Side-chain swaps in a nanobody against a lipocalin-like protein

The target was a lipocalin-like domain-containing protein from Bacteroidia.

Target sequence: MKSLTGRWTFNEDFGFGKDEGFAEFTQIGEALTGVVVYTERIDDETPFRVQQDVEGSFDGVTFKVTGTKVELLDVEKEFEYHLDTWEGILNANNQIVGHSYDDHDCFGVFVMEPIES

Starting nanobody, numbered sequentially rather than by an antibody scheme: DVQLVESGGGSVQAGGSLRLSCAASGKSLSSYVVGWFRQAPGKEREGVAAGKLSEGTTYYADSVKGRFTVSLDNAENTVYLQMNSLKPEDTALYYCAATNRKLVFYDEPRYYDYWGQGTQVTVSS

Folding the sequences together gives this model.
């Protein structure tokens, strides 16, 4: 079974905005933990940096992680930000591709590609 | 999509209490962040209290903590602001606002898409 442990590029498009950054995972068995860290650009907004801590699973084909905690980097104001679920597959090109969604009907498509360590 | 109507404003002496109401129509507020804002003459609109109230999350400005309480009645689709121990500095036009955006800073008006017309609160010394 391919291990997803390591760093990955992260790109996401959810229509009214885009995310660009990286993910870092640790895999033990089928369990995944890690972080997704990105700059989010929403039309007509100043970009902001987000870190979501994530947990989930990878069974050799199917990838799913859900945000458990969120921080806005360099921001000290109190906020609400909808945590995401990223769900997809590892394809033949060693990319994790799929869809993201939150509990608020925000829907996106994402790609993660391995970063050579 | 959602329309908001405030009520309950009025005049009261310092130390008194008022309860503001924000009745919503069109959509249930249970999936929205709802906030109360206020604006005194010549000042910027400032955040007072807010939250995703169906989930129990609340924010209060430091100037009102311990004195104001925000709550949601899902059955009436109405948000309340209970204001106790009122001070002359609380005199302002109070607005109810709502948003379902992915990111909301609770105290920043620009993140809220739906607004009521406001209700006046006047606290005399």
């Amino acid at each position: 079974m391919k291990s997803l442990t390591g760093r990955w590029t992260f790109n996401e498009d959810f229509g009214f905005g885009k995310d660009e950054g990286f993910a870092e995972f640790t895999q033990i068995g089928e369990a995944l933990t890690g972080v997704v860290v990105y700059t989010e650009r929403i039309d007509d907004e100043t970009p902001f940096r987000v870190q979501q801590d994530v947990e989930g699973s990878f069974d050799g084909v199917t990838f799913k992680v859900t945000g458990t905690k969120v921080e806005l980097l360099d921001v000290e104001k109190e906020f609400e930000y909808h945590l995401d679920t990223w769900e997809g597959i590892l394809n033949a090109n060693n990319q994790i591709v799929g869809h993201s969604y939150d509990d608020h009907d925000c829907f996106g498509v994402f790609v993660m590609e391995p970063i050579e360590s | 999509d959602v329309q908001l109507v405030e009520s309950g404003g009025g005049s009261v002496q310092a130390g008194g209490s008022l309860r503001l109401s924000c009745a919503a129509s069109g959509k249930s507020l249970s999936s929205y962040v709802v906030g109360w804002f206020r604006q005194a003459p010549g000042k910027e609109r400032e955040g007072v209290a807010a939250g995703k109230l169906s989930e129990g999350t609340t924010y209060y400005a430091d100037s009102v903590k311990g004195r104001f309480t925000v709550s949601l009645d899902n059955a009436e689709n109405t948000v309340y602001l209970q204001m106790n121990s009122l001070k002359p500095e609380d005199t302002a036009l109070y607005y109810c606002a709502a948003t379902n955006r992915k990111l909301v800073f609770y105290d920043e008006p620009r993140y809220y898409d739906y607004w009521g017309q406001g209700t006046q609160v006047t606290v005399s010394s």

Every structure and binding verdict here was predicted from a modeled interface, not measured.

Round 1 swapped S to T at positions 28 and 31 and Y to F at position 112, for a predicted loss in affinity against the starting design, the first baseline. None of these binder residues had steadily touched the target, and the variant could not be placed reliably, so contacts did not explain the loss.

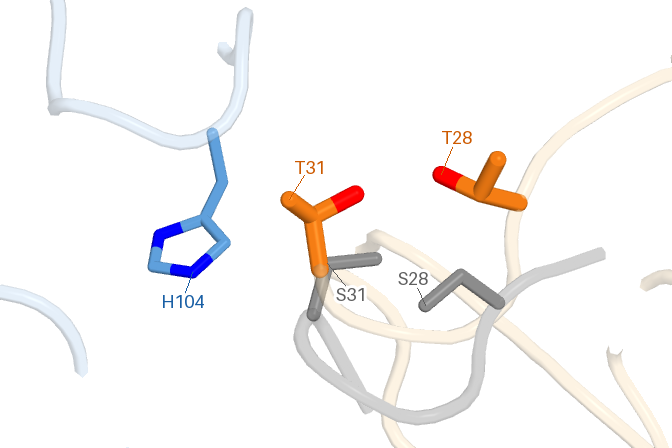
S to T at positions 28 and 31 with target H104; old side chains are gray, new ones orange and target residues blue. The close-ups each come from a single predicted structure, whose polar contacts are dashed; a bond that most other predictions lack is treated as absent in the text.

In round 2, the model suggested that S to T at position 31 and T to K at position 57 left affinity about where it was. In CDR1, T31 gained a backbone hydrogen bond to target H104. In CDR2, K57 formed a salt bridge with target E80, which threonine had only grazed. The new contacts brought no clear benefit, and the baseline stayed.

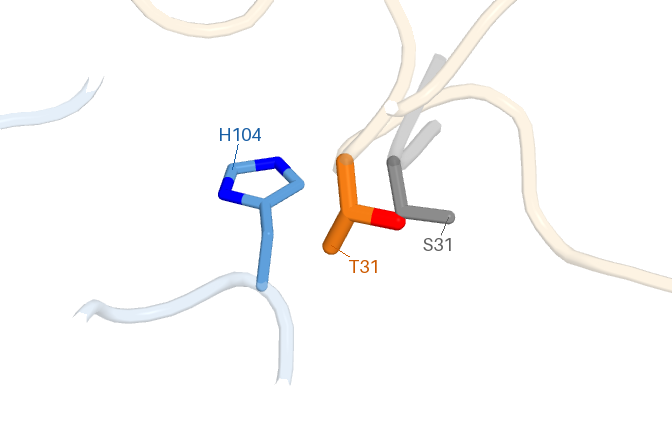
S to T at position 31, with target H104.

With S to T at position 31, T to K at position 57 and V to T at position 104, the round 3 binder was predicted to outbind the baseline, and replaced it. Only the swap at 104, in CDR3, distinguished it from round 2. Both valine and threonine there hydrogen-bonded to target E80 backbone to backbone. A similarly shaped but more polar side chain may have suited the acidic surroundings, though it made no new contact.

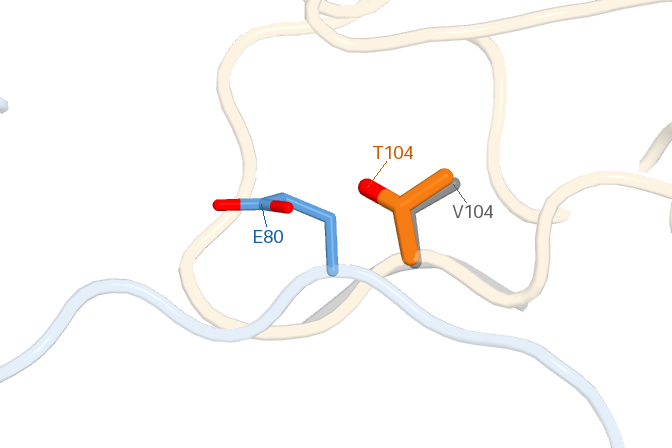
V to T at position 104, with target E80.

Round 4 tried T to R at position 58, L to F at position 103 and F to H at position 105, for a large predicted loss in affinity. Binder T58 had only brushed target E78, but L103 and F105 had covered a largely hydrophobic patch of target F48, L72, V75, K77, F79 and Y81. No dependable pose emerged. Extra bulk at 103 or polarity at 105 could have spoiled that fit.

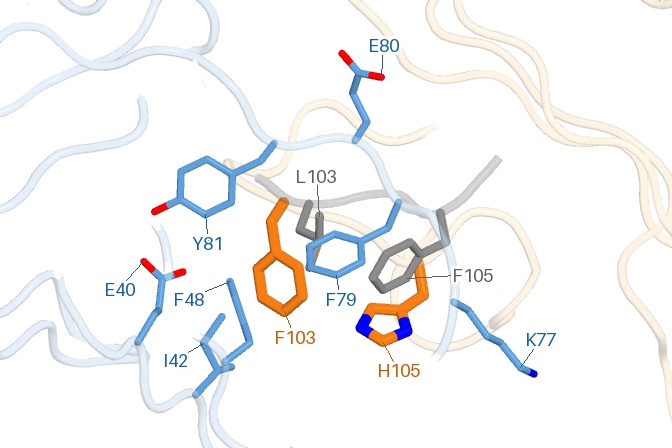
L to F at position 103 and F to H at position 105, with target F48, K77, F79 and Y81.

For round 5, the model put affinity far lower after Y to K at position 59, K to M at position 102 and Y to K at position 106. Binder K102 had formed salt bridges with target D84 and D102, which methionine cannot make, and both tyrosines had rested against target E78. The pose was uncertain, but lysines elsewhere apparently could not make up for the charge and rings removed.

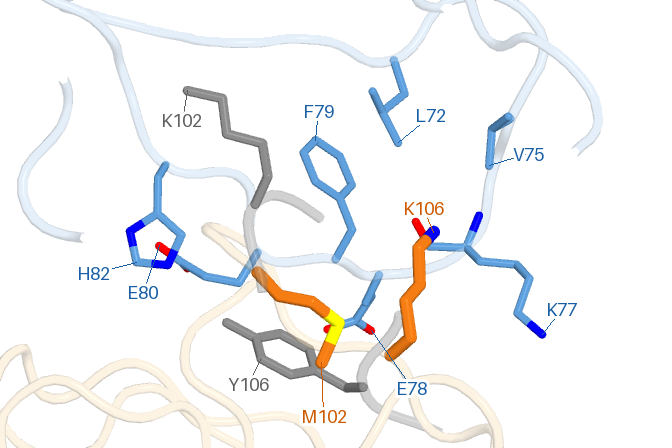
K to M at position 102 and Y to K at position 106, laid onto the earlier pose, with target E78, F79, E80 and H82.

Carrying V to M at position 34 and E to G at position 55, the round 6 binder was expected to outbind the baseline, and took its place. Binder E55 had sat near target E80 and D103, so glycine plausibly relieved repulsion between like charges. Position 34 made no lasting contact either way, though its contribution could not be separated. Binder K57 traded its salt bridge for a hydrogen bond to the target F79 backbone, and binder K102 gained packing against target H104.

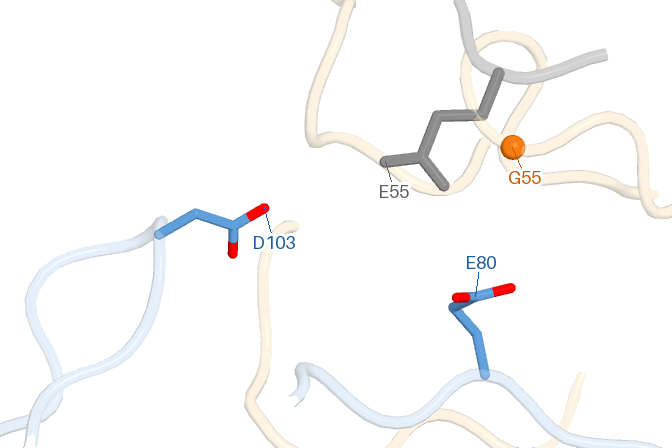
E to G at position 55, with target E80 and D103.

Round 7 combined K to T at position 57, T to V at position 104 and Y to L at position 106, and computed affinity fell sharply. This undid two swaps from round 3 and removed a ring that had lain along target E78, F79 and E80. Leucine also lacks tyrosine's hydrogen-bonding hydroxyl. The model found no convincing pose, and no single swap could be blamed.

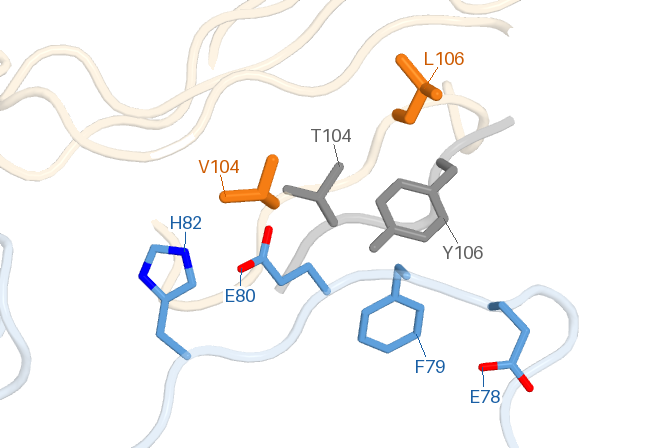
Y to L at position 106 and T to V at position 104, with target E78, F79, E80 and H82.

In round 8, the model suggested that K to R at position 102 and T to I at position 104 left affinity much lower. Binder K102 had fitted against target Y81 and H82 while pairing with two aspartates. Arginine kept the charge but was perhaps too bulky, and isoleucine removed the hydroxyl introduced in round 3. Without a trustworthy pose, both explanations remained guesses.

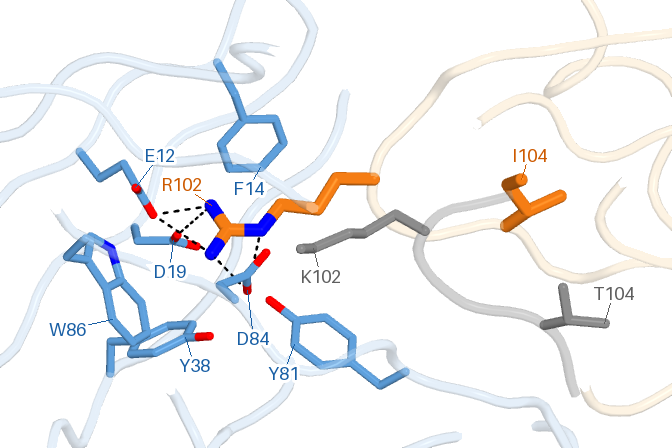
K to R at position 102 and T to I at position 104, with target residues including Y81, D84 and W86.

With T to S at position 58, L to I at position 103 and T to D at position 104, the round 9 binder was predicted to fall far short of the baseline. Its placement was unresolved. Aspartate may have been repelled by target E80, the backbone partner of binder T104, and isoleucine's earlier branch may have fitted poorly against target F48, F79 and Y81.

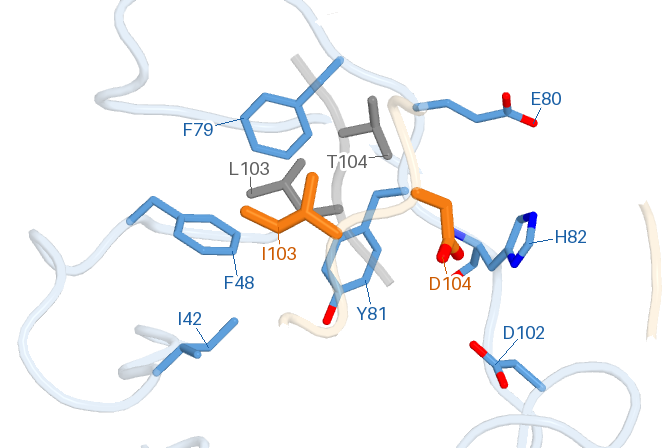
L to I at position 103 and T to D at position 104, with target F48, F79, E80 and Y81.

Round 10 swapped L to Y at position 103, Y to N at position 106 and Y to W at position 111, for a steep drop in predicted affinity. Binder L103 and Y106 had both leaned on target F79, while binder Y111 had hydrogen-bonded to target E45. No reliable pose resulted. A larger residue at 103 and a small polar one at 106 plausibly disrupted the packing.

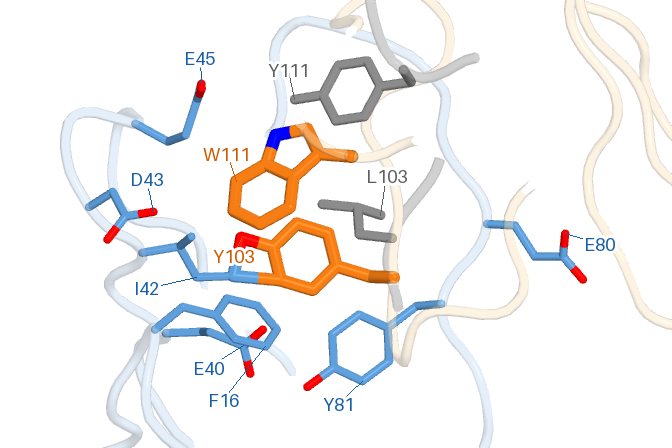
L to Y at position 103 and Y to W at position 111, with target I42, E45, E80 and Y81.

The model indicated in round 11 that V to T at position 33, K to F at position 52 and E to S at position 108 left affinity far lower. Binder V33 had touched target E80, and binder K52 and E108 had formed salt bridges with target D103 and K77, respectively. Neutral replacements could not keep those pairs, a possible cause, although the variant's pose was unclear.

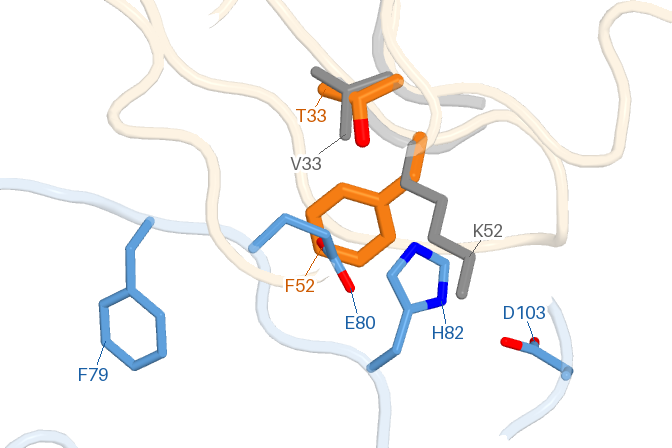
K to F at position 52 and V to T at position 33, laid onto the earlier pose, with target F79, E80, H82 and D103.

Given T to E at position 31, T to H at position 58 and Y to M at position 106, the round 12 binder was predicted to underperform the baseline badly. Binder E31 touched target H104 but brought negative charge near target D103, while position 58 still only skimmed target E78. Binder M106 kept the backbone bond to target E78 and some packing, but lost tyrosine's contacts with target E80. Binder positions 57 and 106 both lost hydrogen bonds to target F79. Repulsion and lost bonds may each have contributed.

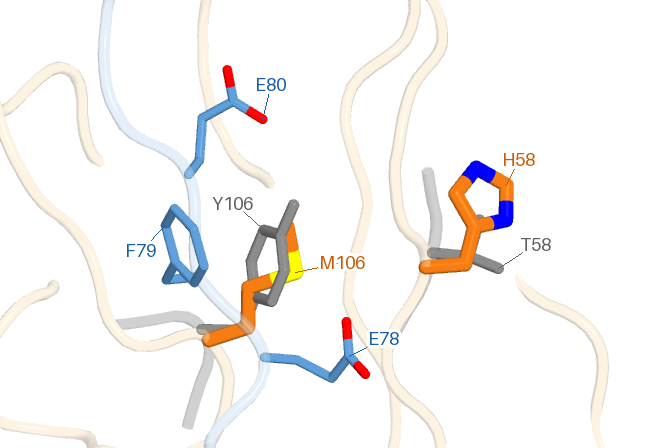
Y to M at position 106 and T to H at position 58, with target E78, F79 and E80.

Round 13 tested Y to S at position 59, T to W at position 104 and R to A at position 110, for a large computed loss in affinity. Binder R110 had hardly reached target E45, making the other swaps likelier causes. Serine removed a ring from beside target E78, and tryptophan may have crowded the backbone pairing with target E80. The model could not settle on a pose.

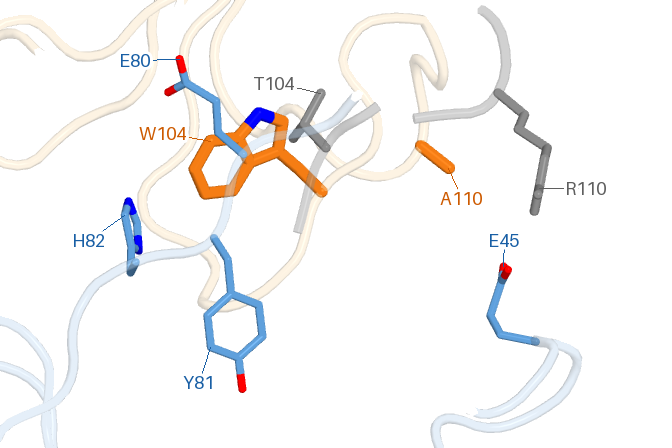
T to W at position 104 and R to A at position 110, with target E45, E80, Y81 and H82.

In round 14, the model suggested that L to V at position 53, T to I at position 58 and R to S at position 110 left affinity higher, and all three entered the baseline. The old residues had at most grazed the target and the new ones made no steady contact, so direct contacts did not explain the gain. Elsewhere, binder T31 gained a backbone hydrogen bond to target H82, and binder K57 lost its bond to target F79.

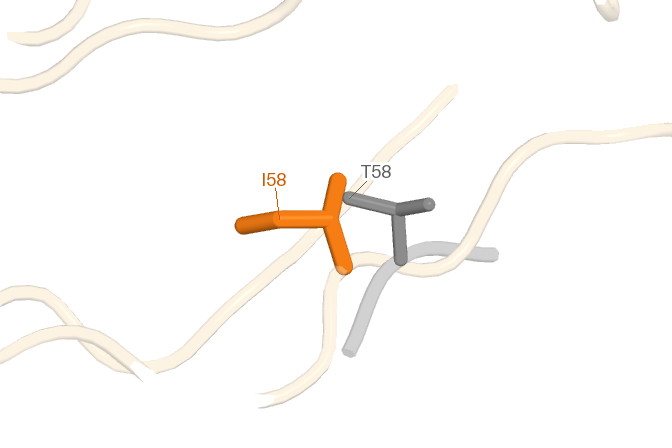
T to I at position 58, with no target residue near enough to draw.

With T to R at position 31, N to T at position 100 and Y to L at position 106, the round 15 binder was expected to bind far more weakly than the baseline. Binder positions 31 and 100 stopped packing against target H104, although R31 hydrogen-bonded to the target D103 backbone. Binder L106 kept its packing partners and backbone pairing but lost the hydrogen bonds to target F79 and E80, and binder D107 lost its salt bridge with target K77. The cost may have been spread across these sites.

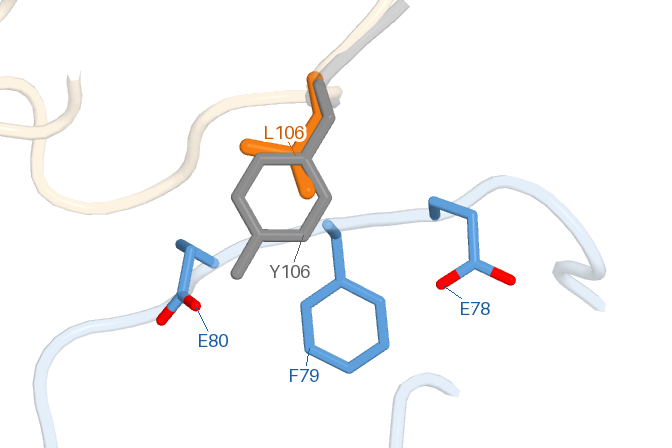
Y to L at position 106, with target E78, F79 and E80.

Round 16 paired K to R at position 52 with K to Y at position 57, and predicted affinity dropped sharply. In the baseline, binder K52 formed salt bridges with target E80 and D103, and binder K57 with target E78. Neither replacement held a steady contact, the pose shifted, and binder R101 lost its backbone hydrogen bond to target H82. Together, the lysines had probably helped anchor CDR2.

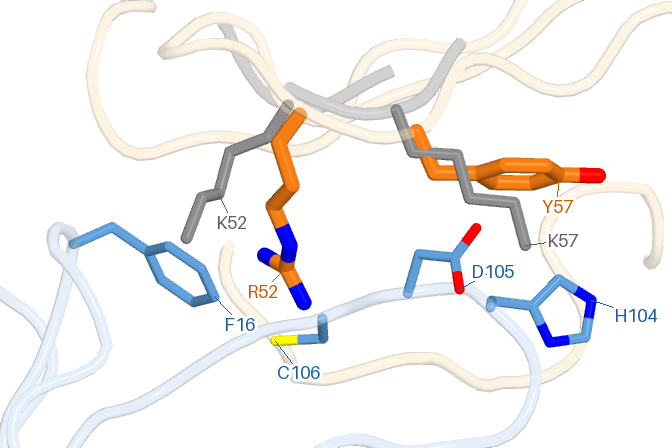
K to R at position 52 and K to Y at position 57, the old binder laid onto the new pose, with target F16, H104, D105 and C106.

For round 17, the model put affinity lower after K to T at position 57 and Y to F at position 112. Threonine gave up the packing and salt bridge with target E78, a plausible cause. Binder position 112 made no steady contact either way, but the same swap had accompanied the loss in round 1, so an indirect effect remained possible.

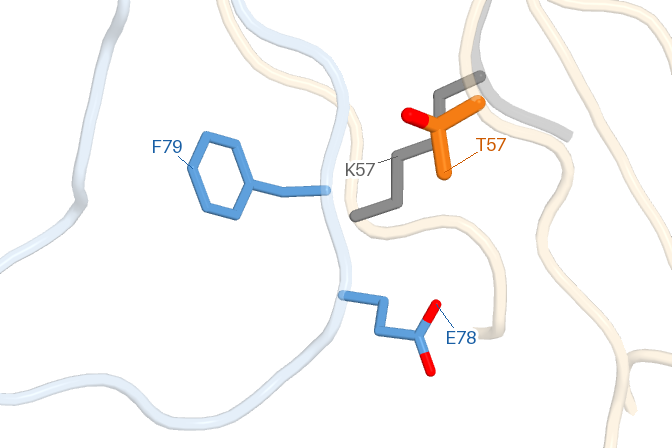
K to T at position 57, with target E78 and F79.

With K to L at position 52, I to T at position 58 and Y to L at position 106, the round 18 binder was predicted to underperform the baseline. Both leucines still touched target E80, but the salt bridges from 52 and the hydrogen bonds from 106 to target F79 and E80 were gone. Position 58 made no steady contact, and binder R101 lost its backbone bond to target H82. Packing alone seemed a poor substitute for polar contacts.

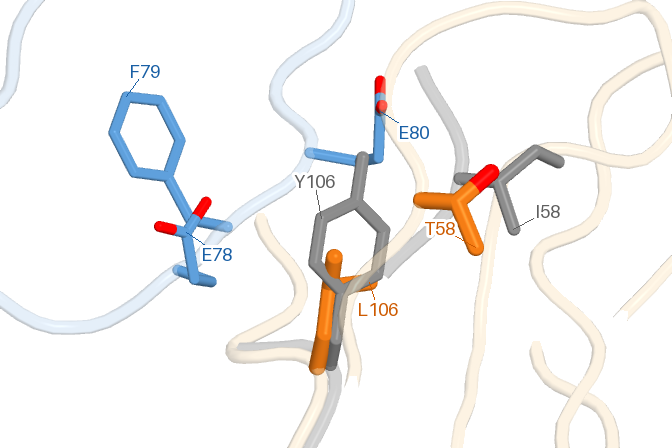
Y to L at position 106 and I to T at position 58, with target E78, F79 and E80.

The best design overall came from round 14 and carried T31, M34, V53, G55, K57, I58, T104 and S110. It had a confidently modeled interface and was predicted to bind far better than the start.

Final sequence: DVQLVESGGGSVQAGGSLRLSCAASGKSLSTYVMGWFRQAPGKEREGVAAGKVSGGKIYYADSVKGRFTVSLDNAENTVYLQMNSLKPEDTALYYCAATNRKLTFYDEPSYYDYWGQGTQVTVSS

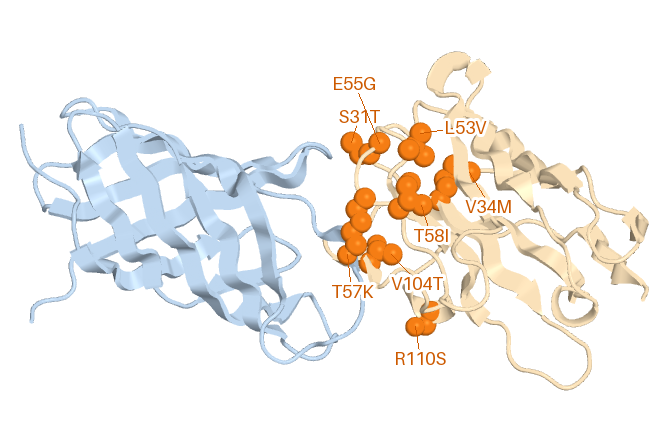
The final complex, with the target pale blue, the binder pale orange and side chains that differ from the start as orange spheres.

The predictions favored an interface carried by CDR3, with binder positions 102, 104 and 106 pairing backbone to backbone with target H82, E80 and E78. The preferred side chains were lysine at 102 for target D84 and D102, leucine at 103 and phenylalanine at 105 for the hydrophobic patch, a small polar threonine at 104, and tyrosine at 106 for both packing and hydrogen bonding. On either side, binder R101 paired with target E45, and binder D107 and E108 with target K77. In CDR2, the favored design met the target's acidic E78, E80 and D103 with lysines at 52 and 57 and a tyrosine at 59.

The predictions disfavored designs with acidic residues at binder positions 31, 55 or 104, extra bulk at 102 to 104, or replacements for K52, L103 or Y106. Only threonine at 104 was isolated by a direct comparison, so the other preferences remained inferences from modeled contacts and swaps made together.